Fitting a nanobody to an acidic site on a Methanosarcina pilin protein

A protein surface rich in aspartate and glutamate is awkward to bind. Carboxylates are well hydrated, and a binder that covers them must replace the lost water with salt bridges or hydrogen bonds. The site studied here posed this problem across a set of loops, where acidic residues lay among glycines, prolines and aromatic rings. It belonged to an archaeal type IV pilin N-terminal domain-containing protein from Methanosarcina, and the binder was a 119-residue nanobody.

Target, possibly one domain of the full protein: MNSIDTPADSTHISVEEWVDAPSNTIYLRHVGGEPIYTKDLKINVNIDGETHVYSSANISENLGGKSFWELADVIEINTSKEWGRSVPDEDNVDVKLIDTESREVLPKCRISFSP

Starting nanobody: QVQLQESGGGLVQAGGSLRLSCAASGIISSNNSVAWYRQTPGKQRERIAIILSRGRATYVDSVKGRFTISRDDAKNTMYLQMNSLIPEDTAVYYCNLSDYGGPTNREFWGRGTQVTVSS

Here is the predicted structure of the unmutated complex.
């Protein structure tokens, strides 16, 4: 793939994503790219075709009040607590990171490496 | 090889102003962020200001409204304008550059510049 075909002004982050189905928890670890200002971030989680929103306030609280989601930080989303929703497995979960200021989906590179 | 060099530190009376500069040399991608950190003896280095690749700047509460981070990409230099200085601002100030243009992040640090605010 040629970088000329990619928008030149796109912010890219690398995210390790995984699911722990017994705990109904989705994990998002920032593993590369710029820090993301939490007040400008929301997360759309689609589970089996249903979209749920994890708000900027939820993200900030999840990160202990930090202003940024940055290298090595993990966002933990308990889907049953947040939405009364079980999460079946990773294949049925799609995560989109939304910049709330621009209303654009942030381009991300999903990193799949499980210990 | 990227190198960062801070300048503009020194002794200033409370209420005064200083402008710190951080000159970068070497090859840096356009996908980078720059930050200023400060450290007092016995404490961990604290990030006080950051400006992202697309220009959004944020600050910790203790400097908000008094300090302004900026960058001049044509000169490969970033700045920290420090106004209304107080003795608690006394610290070594470091510039930091994170380059996201490759497969892994590359992080670079300057050697630091001393700022001393006298009462």
């Amino acid at each position: 793939m040629n970088s000329i075909d990619t928008p030149a002004d796109s912010t890219h982050i690398s995210v390790e994503e995984w699911v722990d189905a017994p705990s109904n928890t989705i994990y998002l670890r920032h593993v590369g790219g710029e820090p993301i200002y939490t007040k400008d971030l929301k997360i759309n989680v689609n589970i089996d075709g249903e979209t749920h929103v994890y708000s900027s306030a939820n993200i900030s609280e999840n990160l202990g009040g930090k202003s940024f989601w940055e290298l090595a930080d993990v966002i933990e989303i308990n889907t049953s607590k947040e939405w009364g929703r079980s999460v079946p497995d990773e294949d049925n979960v799609d995560v989109k990171l939304i910049d709330t200021e621009s209303r654009e989906v942030l381009p991300k590179c999903r990193i799949s490496f499980s210990p | 090889q990227v190198q960062l060099q801070e300048s503009g530190g020194g002794l200033v009376q409370a209420g005064g102003s200083l402008r710190l500069s951080c000159a970068a040399s070497g090859i840096i991608s356009s996908n980078n962020s720059v930050a200023w950190y400060r450290q007092t003896p016995g404490k961990q280095r604290e990030r006080i200001a950051i400006i992202l690749s697309r220009g959004r700047a944020t600050y910790v509460d203790s400097v908000k409204g008094r300090f302004t981070i900026s960058r001049d990409d044509a000169k490969n230099t970033m700045y920290l304008q420090m106004n209304s200085l107080i003795p608690e601002d006394t610290a070594v100030y470091y510039c930091n550059l994170s380059d996201y243009g490759g497969p892994t992040n590359r992080e670079f640090w300057g050697r630091g510049t001393q700022v001393t605010v006298s009462s």

All structures and binding outcomes described here came from computation, not from measurement. Residues are numbered sequentially along each chain, not by an antibody scheme.

In the starting model, the nanobody's CDR2 made most of the contacts. Its I50 and T58 lay against target F68, L52 and S53 met target E34, and R56 reached target D40 and E101. From CDR3, Y100 and N105 covered the target loop running from G32 to E34, while framework R47 formed a salt bridge with target E70. Each mutant was built on the best design so far, the incumbent, and compared with it. Substitutions always refer to the nanobody.

Y100T, in CDR3, was predicted to impair binding. The tyrosine had rested against target G33 and E34, and with threonine the nanobody could not be placed reliably. A short side chain that branches close to the backbone may have fitted this loop badly.

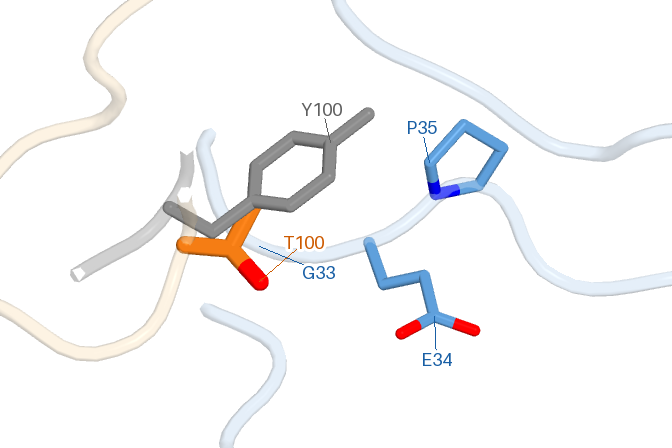
Y100T beside target G33, E34 and P35, with the old side chain gray, the new one orange and target residues blue, as in all the close-ups. Here and below, any dashes link polar atoms that lie close in one sampled model; a bond that most other predictions lack is treated as absent in the text.

N31Y, in CDR1, gave a poorer predicted binder. The asparagine had only grazed target E34, and the tyrosine mutant had no well-defined binding mode. The ring may have been too large or rigid for this position, although so faint an original contact offered little evidence.

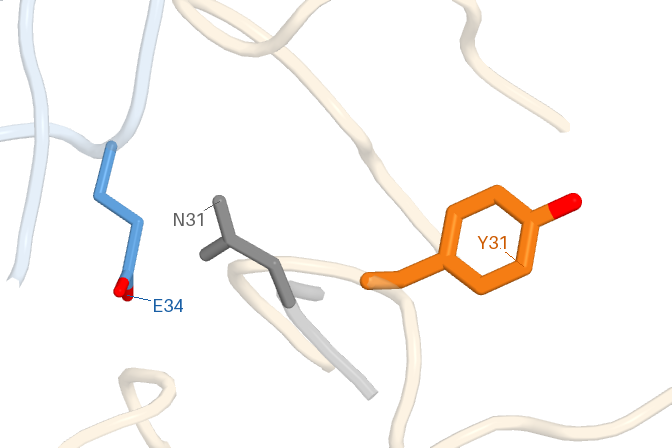
N31Y near target E34, with the mutant overlaid on the incumbent's pose.

With S53Y, in CDR2, the nanobody was expected to be a weaker binder. S53 had hydrogen-bonded to target E34 through both its backbone and its side chain, and the mutant's placement was uncertain. Tyrosine also has a hydroxyl, but holds it much farther out, probably too far to serve the same carboxylate.

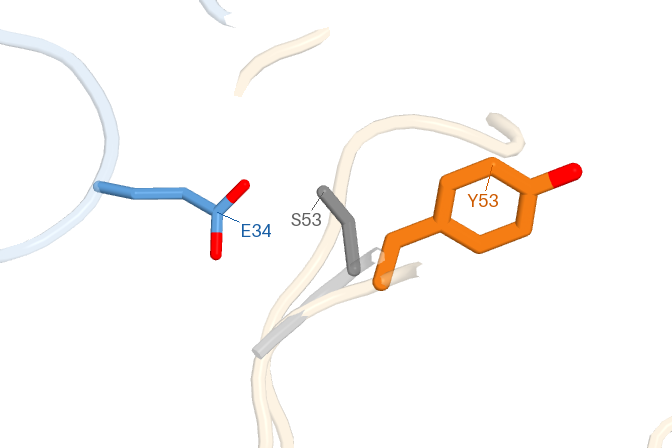
S53Y and target E34, with the mutant superimposed on the incumbent's pose.

The double mutant A57I/Y100D was predicted to bind more weakly. A57, in CDR2, had made no lasting contact, Y100 had covered target G33 and E34, and the pair yielded no trustworthy complex. Aspartate next to E34 could have been repelled, but isoleucine could also have disturbed CDR2, so the cause remained open.

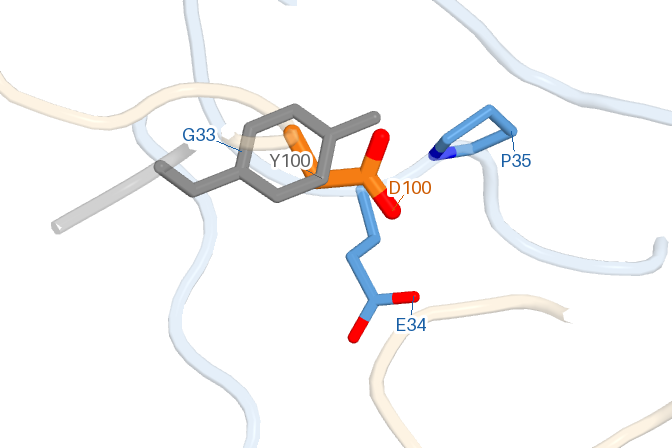
Y100D from A57I/Y100D, overlaid on the incumbent's pose near target G33, E34 and P35.

N105Y, in CDR3, was a poorer predicted binder. The asparagine had touched target G32 and hydrogen-bonded to the backbone of G33, whereas the mutant could not be docked with certainty. Glycines leave their backbone accessible, and a compact amide probably used that access better than a bulky phenol.

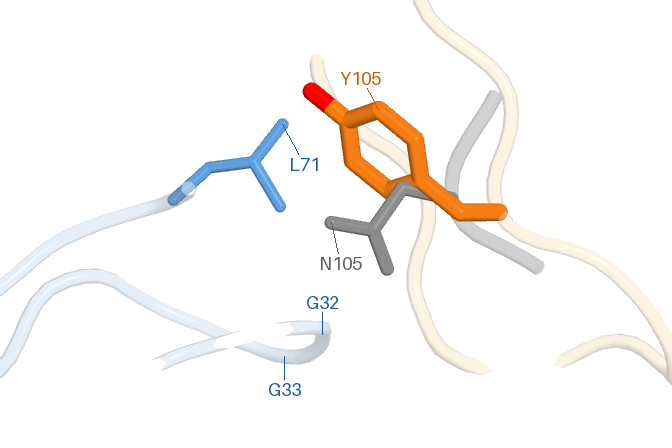
N105Y by target G32, G33 and L71, with the mutant set onto the incumbent's pose.

Y100N left predicted binding about the same. Asparagine lay against target G33 and E34 much as tyrosine had, which suggested that an aromatic ring was not essential there. Both side chains are neutral and end in a flat, polar group. With no gain, the incumbent kept its tyrosine.

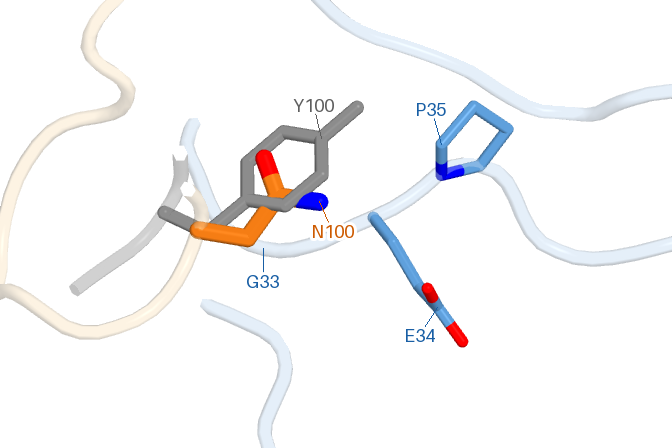
Y100N alongside target G33, E34 and P35.

Y100R was predicted to bind more weakly. In place of the tyrosine's contacts with target G33 and E34, the model offered no dependable arrangement. Arginine might seem a natural partner for a glutamate, but a charge pays only when it is well positioned, and this long, flexible side chain may not have been.

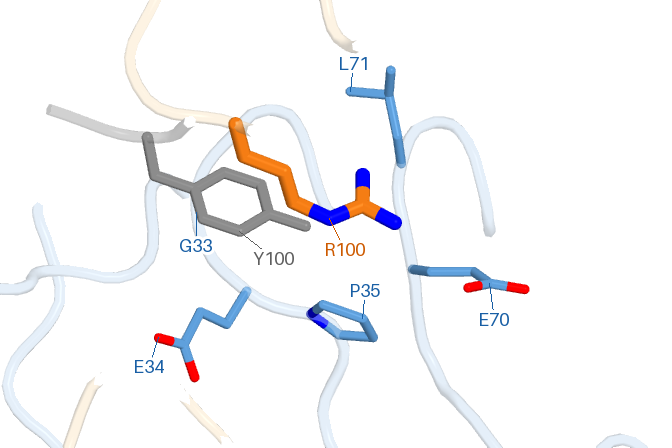
Y100R with target G33, E34, P35, E70 and L71.

R56F, in CDR2, was expected to make a weaker binder. The arginine had leaned on target Y37 while forming salt bridges with D40 and E101, and without it the binding mode was unresolved. Phenylalanine could in principle meet the tyrosine ring, but it had no charge to offer the carboxylates, a likely reason for the loss.

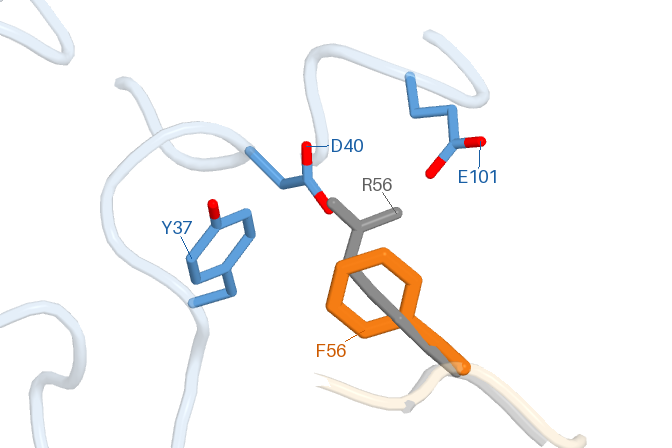
R56F among target Y37, D40 and E101, with the mutant overlaid on the incumbent's pose.

Together, S33A/Y100S were predicted to impair binding. Nanobody S33, in CDR1, had brushed target E34 and P35, and Y100 had covered G33 and E34. The mutant found no reliable position. It had lost both a hydroxyl near E34 and most of the side chain at position 100, and their effects could not be separated.

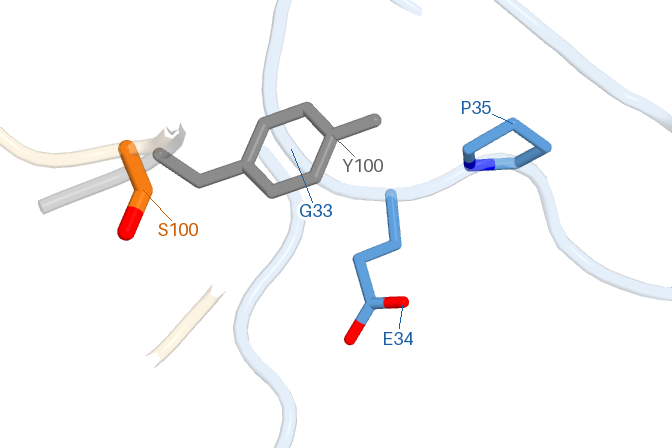
Y100S from S33A/Y100S, superimposed on the incumbent's pose by target G33, E34 and P35.

S53L gave a poorer predicted binder. Leucine could not reproduce the serine's side-chain hydrogen bond to target E34, and the modelled complex was uncertain. Taken with S53Y, this suggested that the position needed a small side chain with its donor close to the backbone.

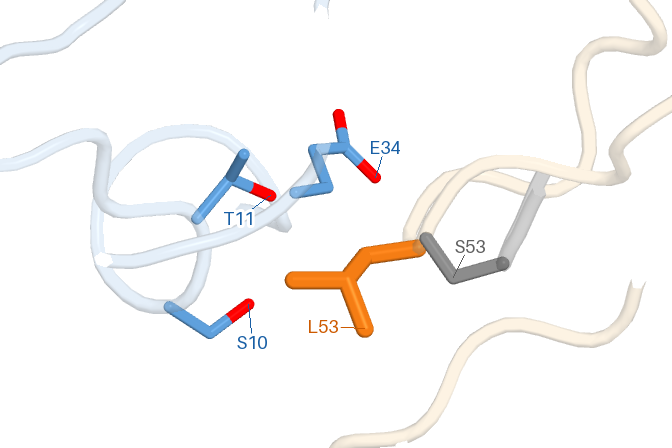
S53L near target S10, T11 and E34.

T58D, in CDR2, was predicted to improve binding. Threonine had touched target Y37 and F68, while aspartate lay against S67 and F68 in a shifted pose that also brought nanobody L52 against target P35. Adding an acid to face an acidic target can seem unpromising, but these immediate neighbours were uncharged, and a serine hydroxyl suits a carboxylate. The gain may have come from this local fit, the shift or both. T58D became the incumbent.

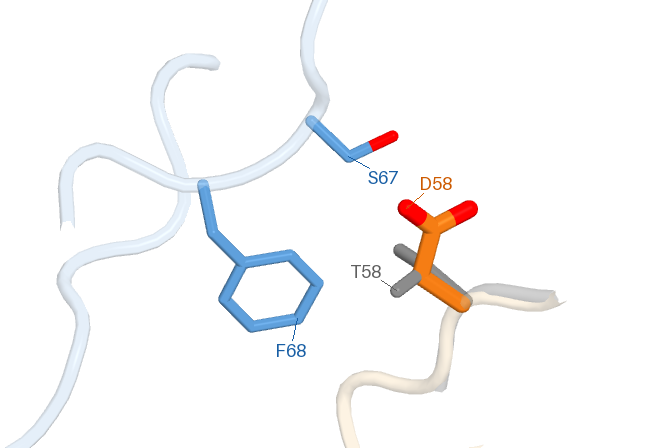
T58D at target S67 and F68, with the previous binder overlaid on the mutant's pose.

D58K/G101D was expected to be a far weaker binder. D58 had met target S67 and F68, nanobody G101 in CDR3 had held no persistent contact, and the double mutant could not be placed with any assurance. Lysine reversed the charge at position 58, while aspartate added charge to CDR3 and removed a glycine's flexibility. Either or both could have been responsible.

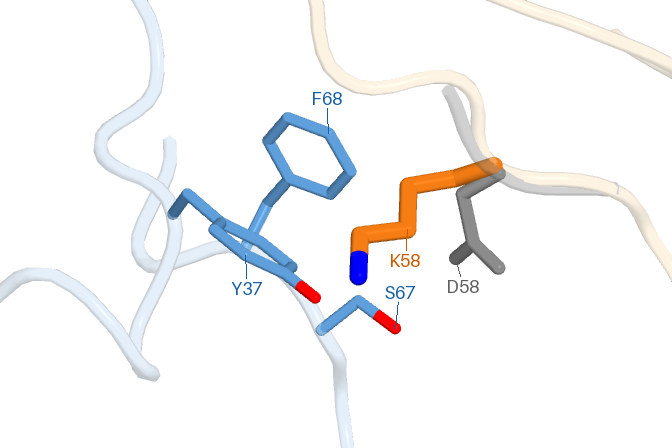
D58K from D58K/G101D, set onto the incumbent's pose near target Y37, S67 and F68.

D58A was predicted to bind more weakly than the incumbent. Alanine still touched target F68, but the contact with S67 disappeared and the pose moved. This implied that aspartate contributed something of its own, probably by engaging S67, beyond simply removing the threonine.

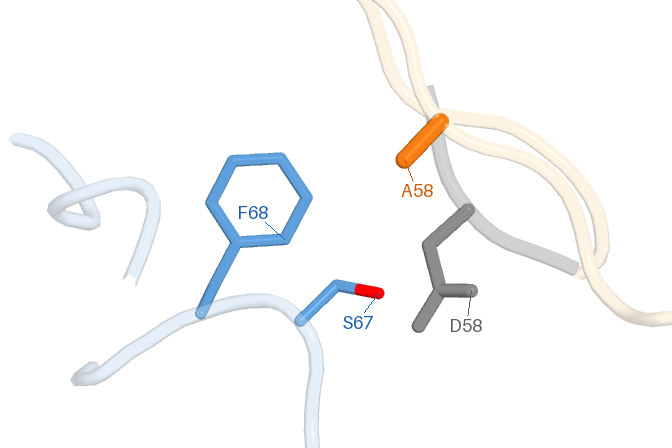
D58A beside target S67 and F68.

L52I, in CDR2, was predicted to bind far more tightly. Isoleucine touched the same target residues as leucine, E34, P35 and F68, so its own contacts did not explain the size of the gain. Elsewhere, nanobody R54 acquired a salt bridge with target D40. Moving the side-chain branch closer to the backbone may have settled CDR2 in a shape that let this arginine engage. The new incumbent carried L52I/T58D.

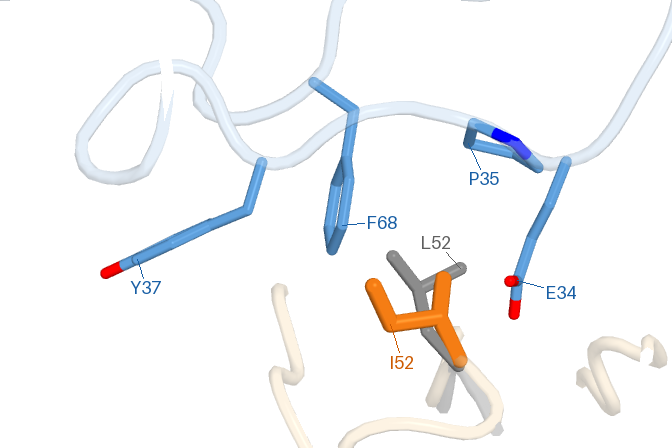
L52I among target E34, P35, Y37 and F68.

The CDR1 pair I28L/N31I gave a better predicted binder. Position 28 made no sustained contact before or after. N31 had none in the incumbent either, but I31 lay against target S10 and E34, plausibly using the nonpolar stem of the glutamate, a fit that the larger tyrosine may have missed. Nanobody S33 gained a hydrogen bond to target E34, while I52 lost its contact with P35. The contacts pointed to position 31, though this mutant could not apportion the credit. Both substitutions joined the incumbent.

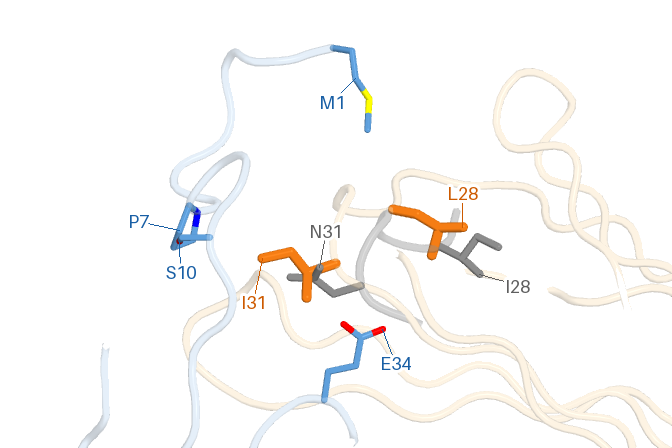
I28L/N31I with target M1, P7, S10 and E34.

G101S, in CDR3, made little difference to predicted binding. Glycine had only skimmed target P7, and serine found no steady partner. The hydrogen bond from nanobody S33 to target E34 disappeared without an evident penalty, suggesting that it was not decisive. The incumbent retained glycine.

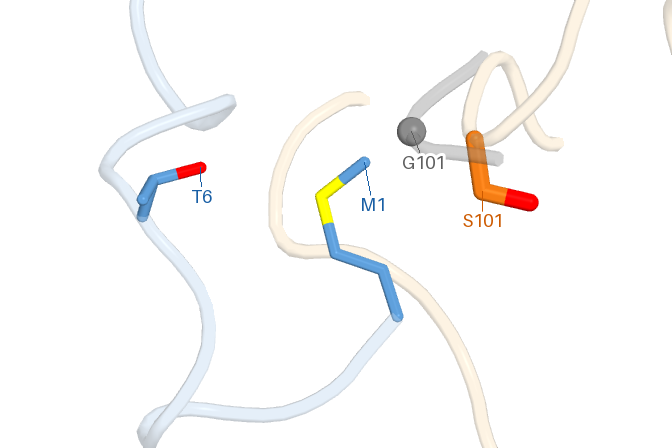
G101S near target M1 and T6.

I31T was predicted to impair binding. Threonine lost the isoleucine's contacts with target S10 and E34, the pose shifted, and nanobody S33 went from hydrogen-bonding with E34 to merely touching it. Threonine branches like isoleucine but is smaller and more polar, so nonpolar reach probably mattered. This supported a role for I31 in the earlier paired gain, while leaving that of L28 unknown.

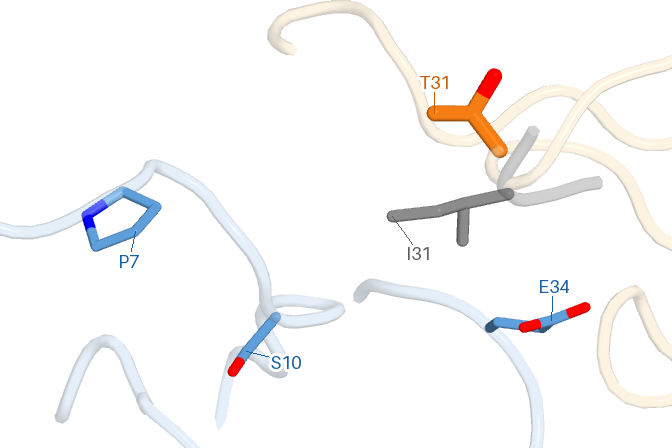
I31T by target P7, S10 and E34.

R54K, in CDR2, was a far poorer predicted binder. In the incumbent, the arginine formed salt bridges with target D40 and D99 and lay against E101, whereas the lysine mutant had no dependable pose. Since the positive charge was preserved, geometry was the likely cause. Arginine's broad guanidinium group can span neighbouring carboxylates in a way that lysine's shorter side chain and single amino group cannot easily match.

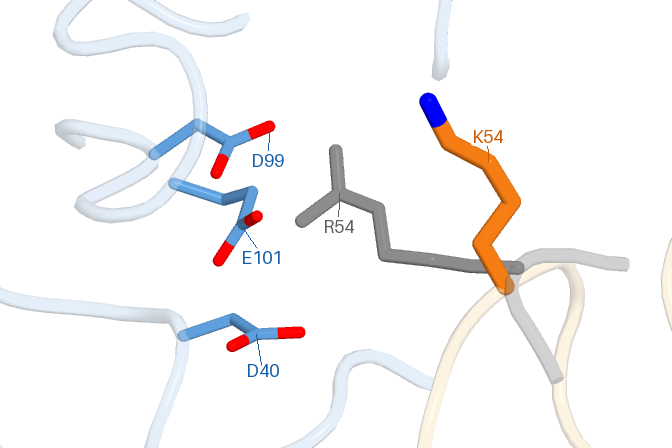
R54K facing target D40, D99 and E101, with the mutant overlaid on the incumbent's pose.

The best design overall was I28L/N31I/L52I/T58D. It was predicted to bind far more tightly than the starting nanobody, and its interface was modelled with confidence.

Final nanobody: QVQLQESGGGLVQAGGSLRLSCAASGILSSINSVAWYRQTPGKQRERIAIIISRGRADYVDSVKGRFTISRDDAKNTMYLQMNSLIPEDTAVYYCNLSDYGGPTNREFWGRGTQVTVSS

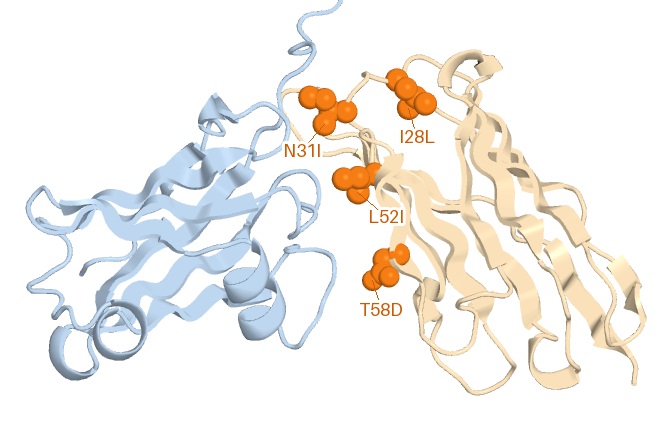
The whole final complex, with the target pale blue, the nanobody pale orange and the side chains that differ from the start shown as orange spheres.

For this target, the predictions favored an interface carried mainly by CDR2, with positive charge placed precisely. Nanobody R54 and R56 served the acidic cluster of target D40, D99 and E101, and even lysine was a poor replacement at position 54. R47 paired with target E70, though it was never varied. Around target F68, the favored residues were isoleucine at nanobody position 52, beside the untested I50, and aspartate at position 58, which hydrogen-bonded to target S67 in the final model.

Target E34 was best met by a mixture of polar and nonpolar groups: a small hydrogen-bond donor at nanobody position 53, isoleucines at 31 and 52, and tyrosine at 100, where asparagine did about as well in the starting design. The predictions argued against bulk at position 53, tyrosine at 31 or 105, threonine at 31 or 100, alanine at 58 and removal of the charge at 56. They also disfavored arginine at 100, so added positive charge was no general remedy for this acidic surface. Each side chain had to suit its immediate neighbours in shape as well as chemistry.